The target is a DUF922 domain-containing protein from Nonlabens.

Target sequence: MMKLAWCFVFLLVLNSNPSEYFTYADHPVLTWEDFKGVPPQNTRHFASVNTGIAYNYEVKILNGDFHLSYEVESQFYPQLSWKKNIQESSRDLLAHEQLHWDISEIYARKLRTALSKYRPRKSYKTDLNEIFQKIESERRKLQKQYDRETNHGINKEEQARWYIKIKEQLFKTTHL

Starting minibinder sequence: MIIKPIVKILKKRSGGSISFDDDAIEEILQELGLDEDEVFNEDKYVYVELEDDNVLNIYIYDIDTDKPLEVSIELDDI

The predicted pose of the binder on its target:
């Protein structure tokens, strides 16, 4: 009997990652505890999510051939994401913010698809930047459209429509 | 105030960008002393990047222009 108690202690220490960001793969479902930022003064909104798409790449040139490797992840930034404490946080408001996180992941998957189709060549630095900028521009436009159409989650009919749309996209792209 | 958290995140990353919501864009513009008239235009967005670990470049894009508004900030050690 029993070295098992020691194992549990070490596992808890290894799972602590309160860093500057987390990924969709490790943390697909948000809770209000993830929102650690300070609300801006004079904002009319009750909460805000801030996310990003990060990627790293390496290009190797072997016998005149260009070889691309890459990693892409959707990132959530707790220190840039915030909520007000004036009114108790509702389940509906959290569901609204969750869709922002889901949209970020959808676009990380789109970026992976675009990169998988790219044939690397001498201009790869310019080409990769253009691919990334296009995906980011599309993601930002959809994020803004989502907030505008739902009135930041207040329009419940539009929120329900967006929920169905985004969850279907996530399901269809789960393999990516 | 929003600029310091952004720099801290960028120093931990080797690439990519940060997507901002309208409130964050408004804070960036206010911190830079820029005109806010177009803050909630759905075609306006902000990129940030860290150059050579000591220059923060901030690009504010409007879909109607080919060139962003660029602001560069040399960083003291933070």

All structures and outcomes here are computed predictions, not experimental measurements.

## Candidate 1: Phe40 and Ile63

In the binder's loops, Phe40 has no lasting target contact, and Ile63 only grazes target Lys141. What does F40H/I63L do?

Result: Predicted affinity is about the same, so the starting design remains the parent, the design on which new swaps are made. His40 finds no steady partner, and Leu63 merely brushes target Lys141 and Lys144, suggesting that both are peripheral here.

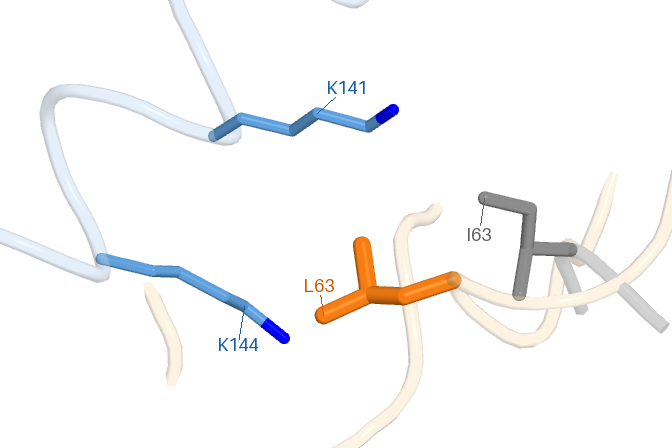
I63L near target Lys141 and Lys144, with the old side chain gray, the new one orange and target residues blue. These views use one predicted model apiece and draw its polar contacts as dashes; only those that persist from model to model count as bonds in the text.

## Candidate 2: Phe20

Binder Phe20, in a loop, lightly touches target Asn50. How does F20L, a smaller hydrophobic side chain, fare?

Result: The swap is expected to reduce affinity and is dropped. No reliable bound arrangement emerges. The ring's size or flatness may matter, though its faint contact does not explain the loss.

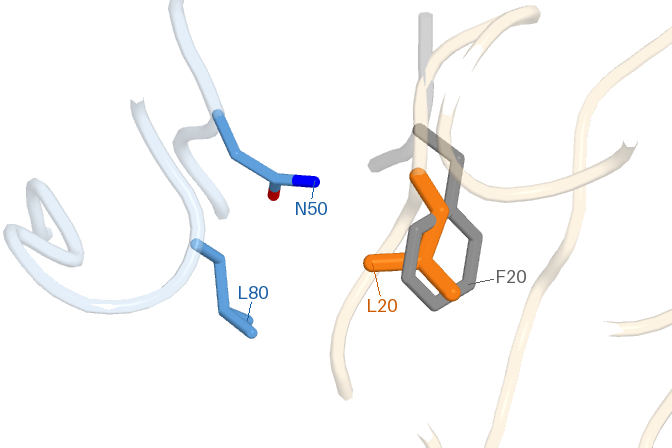
F20L with target Asn50 and Leu80.

## Candidate 3: Ser17 and Ile25

The binder's loop residue Ser17 rests against target Phe132, while Ile25 in helix 2 has no steady target contact. What follows from S17V/I25A?

Result: Little change in affinity is expected, and the parent stays. The binder shifts, with Val17 still against Phe132 and now hydrogen-bonded, backbone to backbone, to target Tyr55. Binder Asp43 gains a salt bridge to target Lys144, but binder Ile9 and Ser14 lose target Leu80 and Asn56, respectively. Gains and losses may cancel.

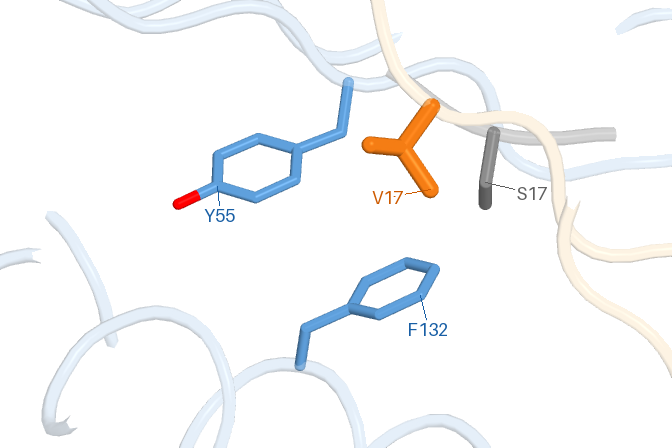
S17V with target Tyr55 and Phe132, the old binder overlaid on the new pose.

## Candidate 4: Glu42 and Tyr45

Binder Glu42, in a loop, forms a salt bridge with target Arg148, and binder Tyr45, in strand 1, lies against target Arg140. How does E42Q/Y45K compare?

Result: Expected affinity falls, and the pair is discarded. The binder cannot be placed with confidence. Removing an acid and adding a base plausibly suits this positive patch poorly, but neither swap can be blamed alone.

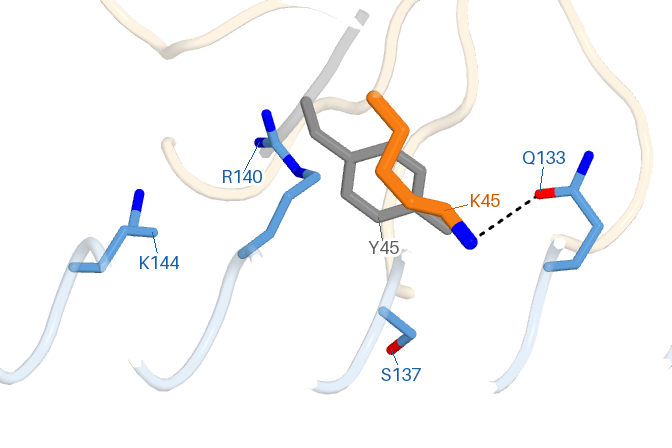
Y45K with target Gln133, Ser137, Arg140 and Lys144.

## Candidate 5: Phe20 and Ile25

Binder Phe20 grazes target Asn50, and binder Ile25 has no regular target partner. What happens when F20N/I25K makes both polar?

Result: This candidate is expected to reduce affinity greatly and is set aside. Its binding position is uncertain. Lost hydrophobic bulk might disturb the interface or the binder's own fold.

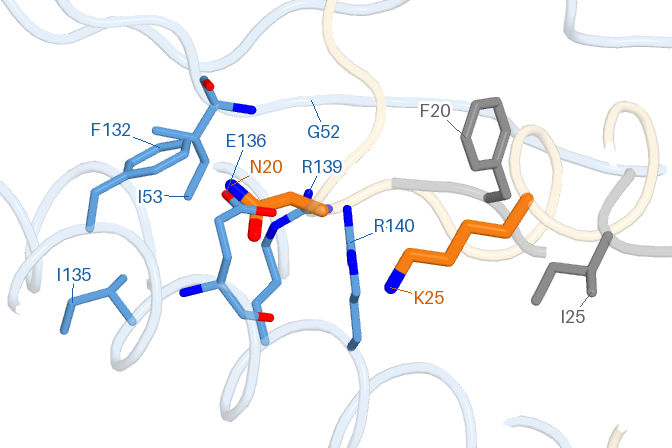
F20N/I25K overlaid on the parent's pose, near target Ile53, Phe132, Glu136 and Arg139.

## Candidate 6: Lys8 and Tyr47

Lys8 in binder helix 1 forms a salt bridge with target Glu20. Tyr47 in binder strand 1 touches and hydrogen-bonds to target Gln133. What is the effect of K8E/Y47R?

Result: Affinity is expected to stay much the same, and neither swap is kept. Glu8 now meets target Ser19 and Arg47 meets target Phe132, while binder Ile9 and Lys12 lose target Leu80 and Glu20, respectively. The original polar contacts appear replaceable.

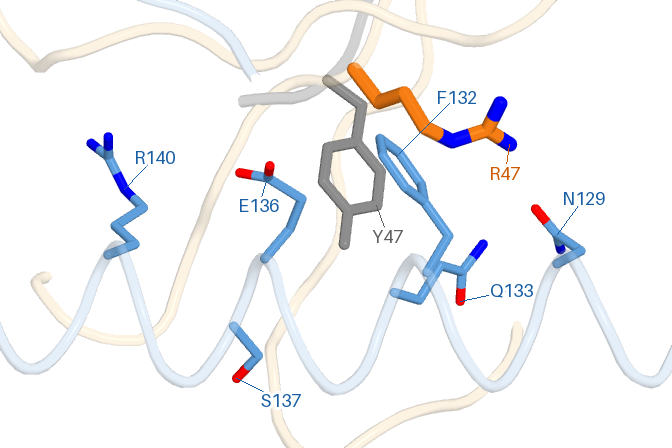
Y47R with target Asn129, Phe132, Gln133 and Glu136.

## Candidate 7: Arg13

Arg13 in binder helix 1 leans on target Ala54. What does the shorter, neutral side chain of R13N do?

Result: The swap is expected to enhance affinity greatly, and this candidate becomes the parent. Asn13 touches target Tyr21 and hydrogen-bonds to target Gln75. The backbones of binder Gly16 and Ser17 bond to target Asn56 and Tyr55, respectively, and binder Pro5 reaches target Gln79, although binder Ser14 and Tyr47 lose hydrogen bonds. A compact amide probably lets the adjoining loop settle along the target strand.

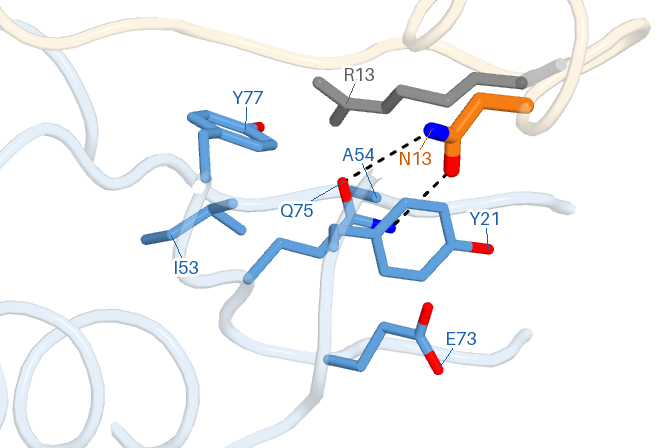
R13N with target Tyr21, Ala54 and Gln75.

## Candidate 8: Phe20 and Phe40

In this parent, binder Phe20 nestles against target Tyr77 and Leu80, while binder Phe40 skims target Lys144. How does F20P/F40Y fare?

Result: A large reduction in affinity is expected, so the parent stands. No dependable complex is predicted. Proline removes an aromatic ring and constrains the loop, a possible cause that this pair does not isolate.

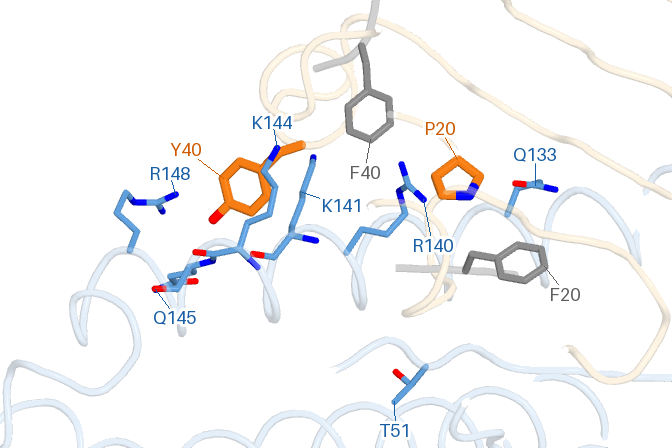
F20P/F40Y overlaid on the parent's pose, near target Thr51, Arg140 and Lys144.

## Candidate 9: Ile6 and Asp22

Ile6 in binder helix 1 contacts target Leu80, and Asp22 in binder helix 2 forms salt bridges with target Arg140 and Lys144. What comes of I6T/D22E?

Result: Together they are expected to reduce affinity sharply and are dropped. The bound position is unresolved. Threonine may cover Leu80 poorly, or the longer glutamate may misplace its charge.

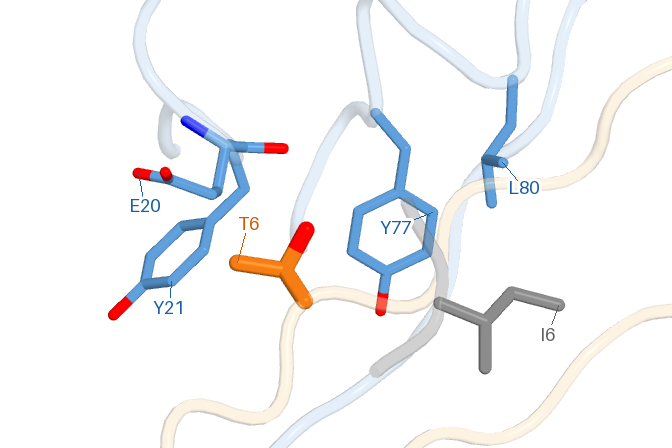
I6T overlaid on the parent's pose, near target Tyr77 and Leu80.

## Candidate 10: Glu42 and Pro68

Binder Glu42 pairs with target Arg148, while Pro68 in binder strand 3 has no persistent target contact. What does E42P/P68S change?

Result: The pair is expected to enhance affinity, and both swaps carry forward. Pro42 rests on target Lys141, and Ser68 remains unengaged. Binder Asp43 gains a salt bridge to Lys141, and the backbones of binder Phe40 and Val46 bond to target Lys144 and Gln133, respectively, though binder Asp22 loses its packing against Lys144. Proline may set the loop in a useful shape, but Ser68 could also contribute.

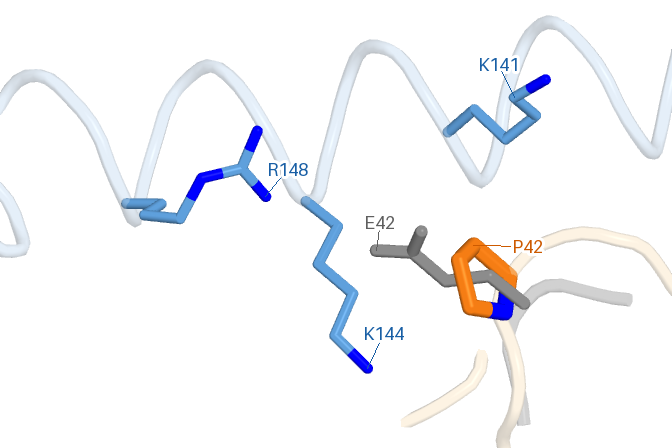
E42P with target Lys141, Lys144 and Arg148.

## Candidate 11: Phe20 and Asp22

Binder Phe20 sits against target Tyr77 and Leu80, and binder Asp22 forms a salt bridge with target Arg140. How does F20L/D22M compare?

Result: Predicted affinity drops steeply, and the parent is retained. Leu20 keeps Tyr77 and bonds to Arg140 through its backbone, but loses Leu80. Met22 touches Arg140 without a complementary charge, and binder Pro5, Ile6 and Ser19 also lose contacts. Thinner hydrophobic packing and the missing salt bridge may both matter.

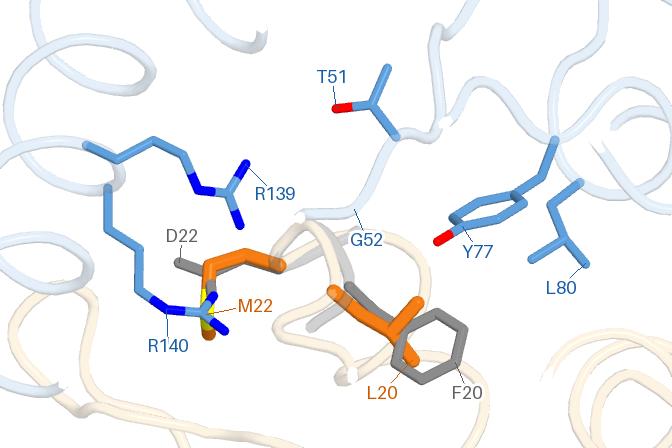
F20L/D22M with target Tyr77, Leu80 and Arg140.

## Candidate 12: Gly16 and Glu36

In the binder's loops, Gly16 hydrogen-bonds through its backbone to target Asn56, and Glu36 has no steady target partner. What happens with G16R/E36T?

Result: Enhanced affinity is expected, making this the new parent. Arg16 lies along target Asn56 and Glu73, hydrogen-bonding to the former and forming a salt bridge with the latter. Thr36 makes no lasting contact. Arginine's reach and charge are the likelier explanation, although the swaps are not tested separately.

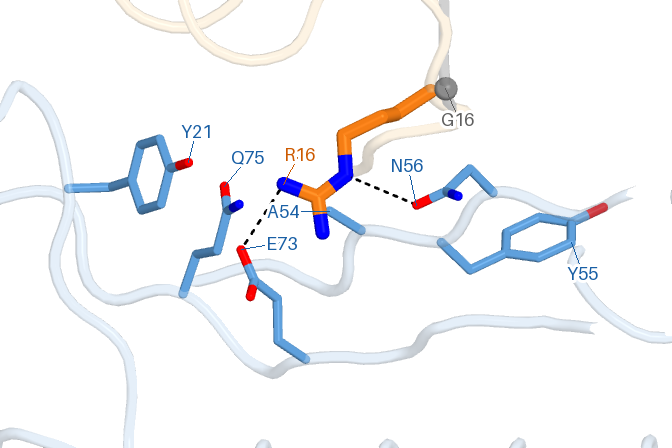
G16R with target Asn56 and Glu73.

## Candidate 13: Ser17

Binder Ser17 touches target Tyr55 and Phe132 and shares a backbone hydrogen bond with Tyr55. What does S17V do alone?

Result: It is expected to reduce affinity and is not kept. Val17 preserves those contacts, but binder Arg16 loses its hydrogen bond to target Asn56 and its packing against target Glu73, and binder Ser19 loses a bond to target Ile53. Both neighbors gain other contacts. Branched valine may disturb a loop arrangement absent from the starting design, which could explain the neutral outcome of candidate 3.

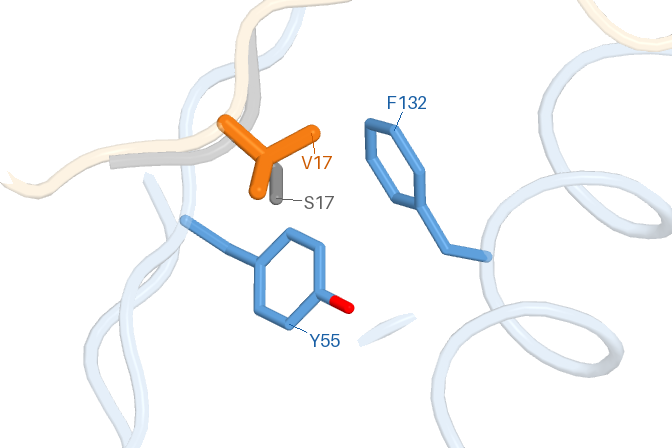
S17V with target Tyr55 and Phe132.

## Candidate 14: Ser17 and Ala24

Binder Ser17 contacts target Tyr55 and Phe132, while the backbone of Ala24 in binder helix 2 bonds to target Asn50. What about S17V/A24G?

Result: The combination is expected to reduce affinity greatly and is discarded. Val17 keeps its partners, but Gly24 scarcely reaches Asn50. The binder shifts, its Ile2 and Pro5 leaving target Leu80 and its Arg16 no longer lying against target Glu73. Comparison with candidate 13 suggests that glycine adds to the loss, perhaps by loosening helix 2.

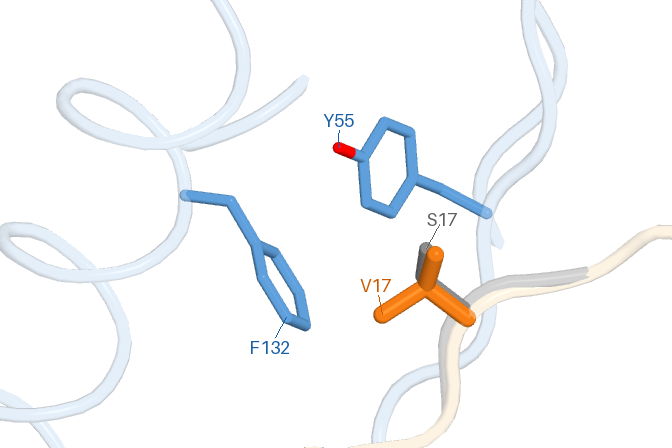
S17V beside target Tyr55 and Phe132.

## Candidate 15: Phe20

Binder Phe20 still lies against target Tyr77 and Leu80. How does F20P fare by itself?

Result: Expected affinity is far lower, so Phe20 stays. No reliable placement is found. Proline probably cannot replace the ring's packing and may distort the loop, which could also account for candidate 8.

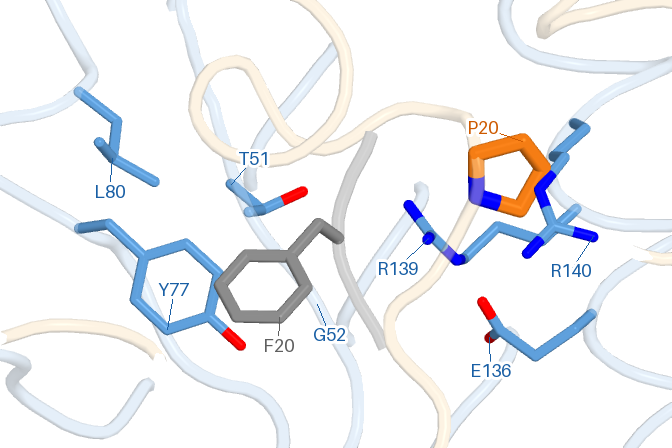
F20P overlaid on the parent's pose, near target Thr51, Tyr77 and Leu80.

## Candidate 16: Ile2

Ile2 in binder helix 1 touches target Leu80. What follows when I2V trims away a carbon?

Result: No appreciable change in affinity is expected, and the parent stays. Val2 still reaches Leu80, so the smaller hydrophobic side chain seems sufficient.

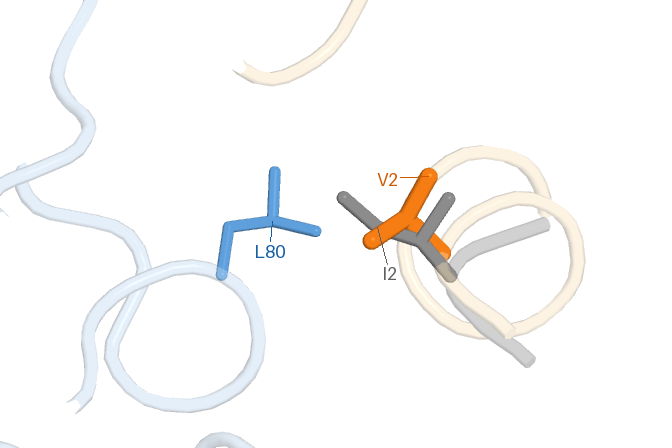
I2V with target Leu80.

## Candidate 17: Asp66

Asp66 in binder strand 3 has no stable target contact. What does the charge reversal D66K do?

Result: Predicted affinity holds roughly level, and the swap is not adopted. Lys66 also lacks a target partner, so the charge is probably too remote to matter.

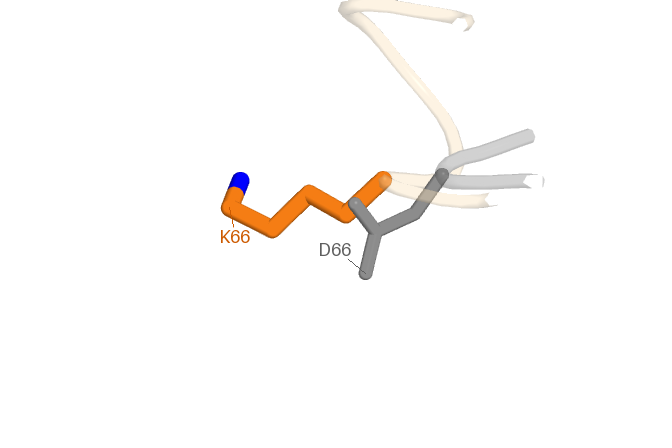
D66K, with no target residue near enough to draw.

## Candidate 18: Lys12

Lys12 in binder helix 1 rests against target Glu20 and Tyr21. How does K12A compare?

Result: Affinity is expected to be essentially unchanged, and the parent is retained. Ala12 touches the same residues, suggesting that lysine's charged tip contributes little.

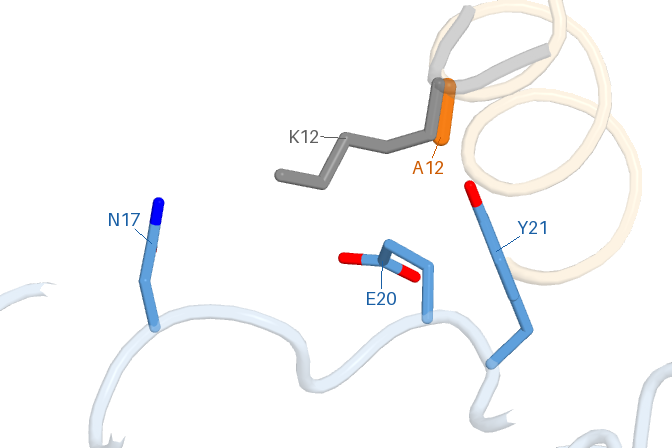
K12A with target Asn17, Glu20 and Tyr21.

## What the predictions favor

The best design is candidate 12, which carries R13N/G16R/E36T/E42P/P68S. It has a confidently modelled interface and is expected to bind far more strongly than the starting design.

Final sequence: MIIKPIVKILKKNSGRSISFDDDAIEEILQELGLDTDEVFNPDKYVYVELEDDNVLNIYIYDIDTDKSLEVSIELDDI

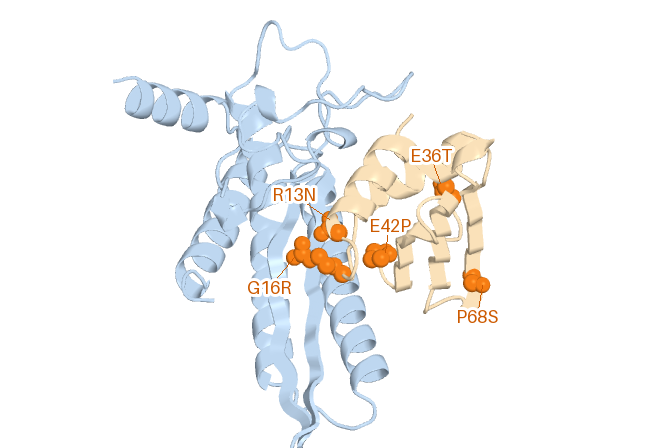
The final complex, with the target pale blue, the binder pale orange and side chains that differ from the start as orange spheres.

The predictions favor a binder loop fitted closely along target Thr51 to Asn56. On the binder, that means a compact amide at position 13, the clearest single gain, and probably a long, positive side chain at 16 facing target Glu73. Binder Ser17, Ser19 and Asp21 supply backbone hydrogen bonds to the target strand.

Target Tyr77 and Leu80 favor hydrophobic cover, supplied by binder Ile2, Pro5, Ile6, Ile9 and the aromatic Phe20. The target's basic helix is met by acids: binder Asp21 at target Arg139, binder Asp22 at target Arg140 and Lys144, and binder Asp43 at target Lys141. Binder Pro42 may help shape this edge, while binder Tyr45 and Tyr47 cover target Gln133.

Binder positions 2, 12 and 66 tolerate the swaps tried. The predictions argue against replacing Phe20, since every candidate that does so loses expected affinity, and against valine at 17 in the settled loop, especially with glycine at 24. With less certainty, because those swaps come in pairs, they also disfavor a polar residue at 6, replacing Asp22, or adding positive charge opposite the target's basic helix.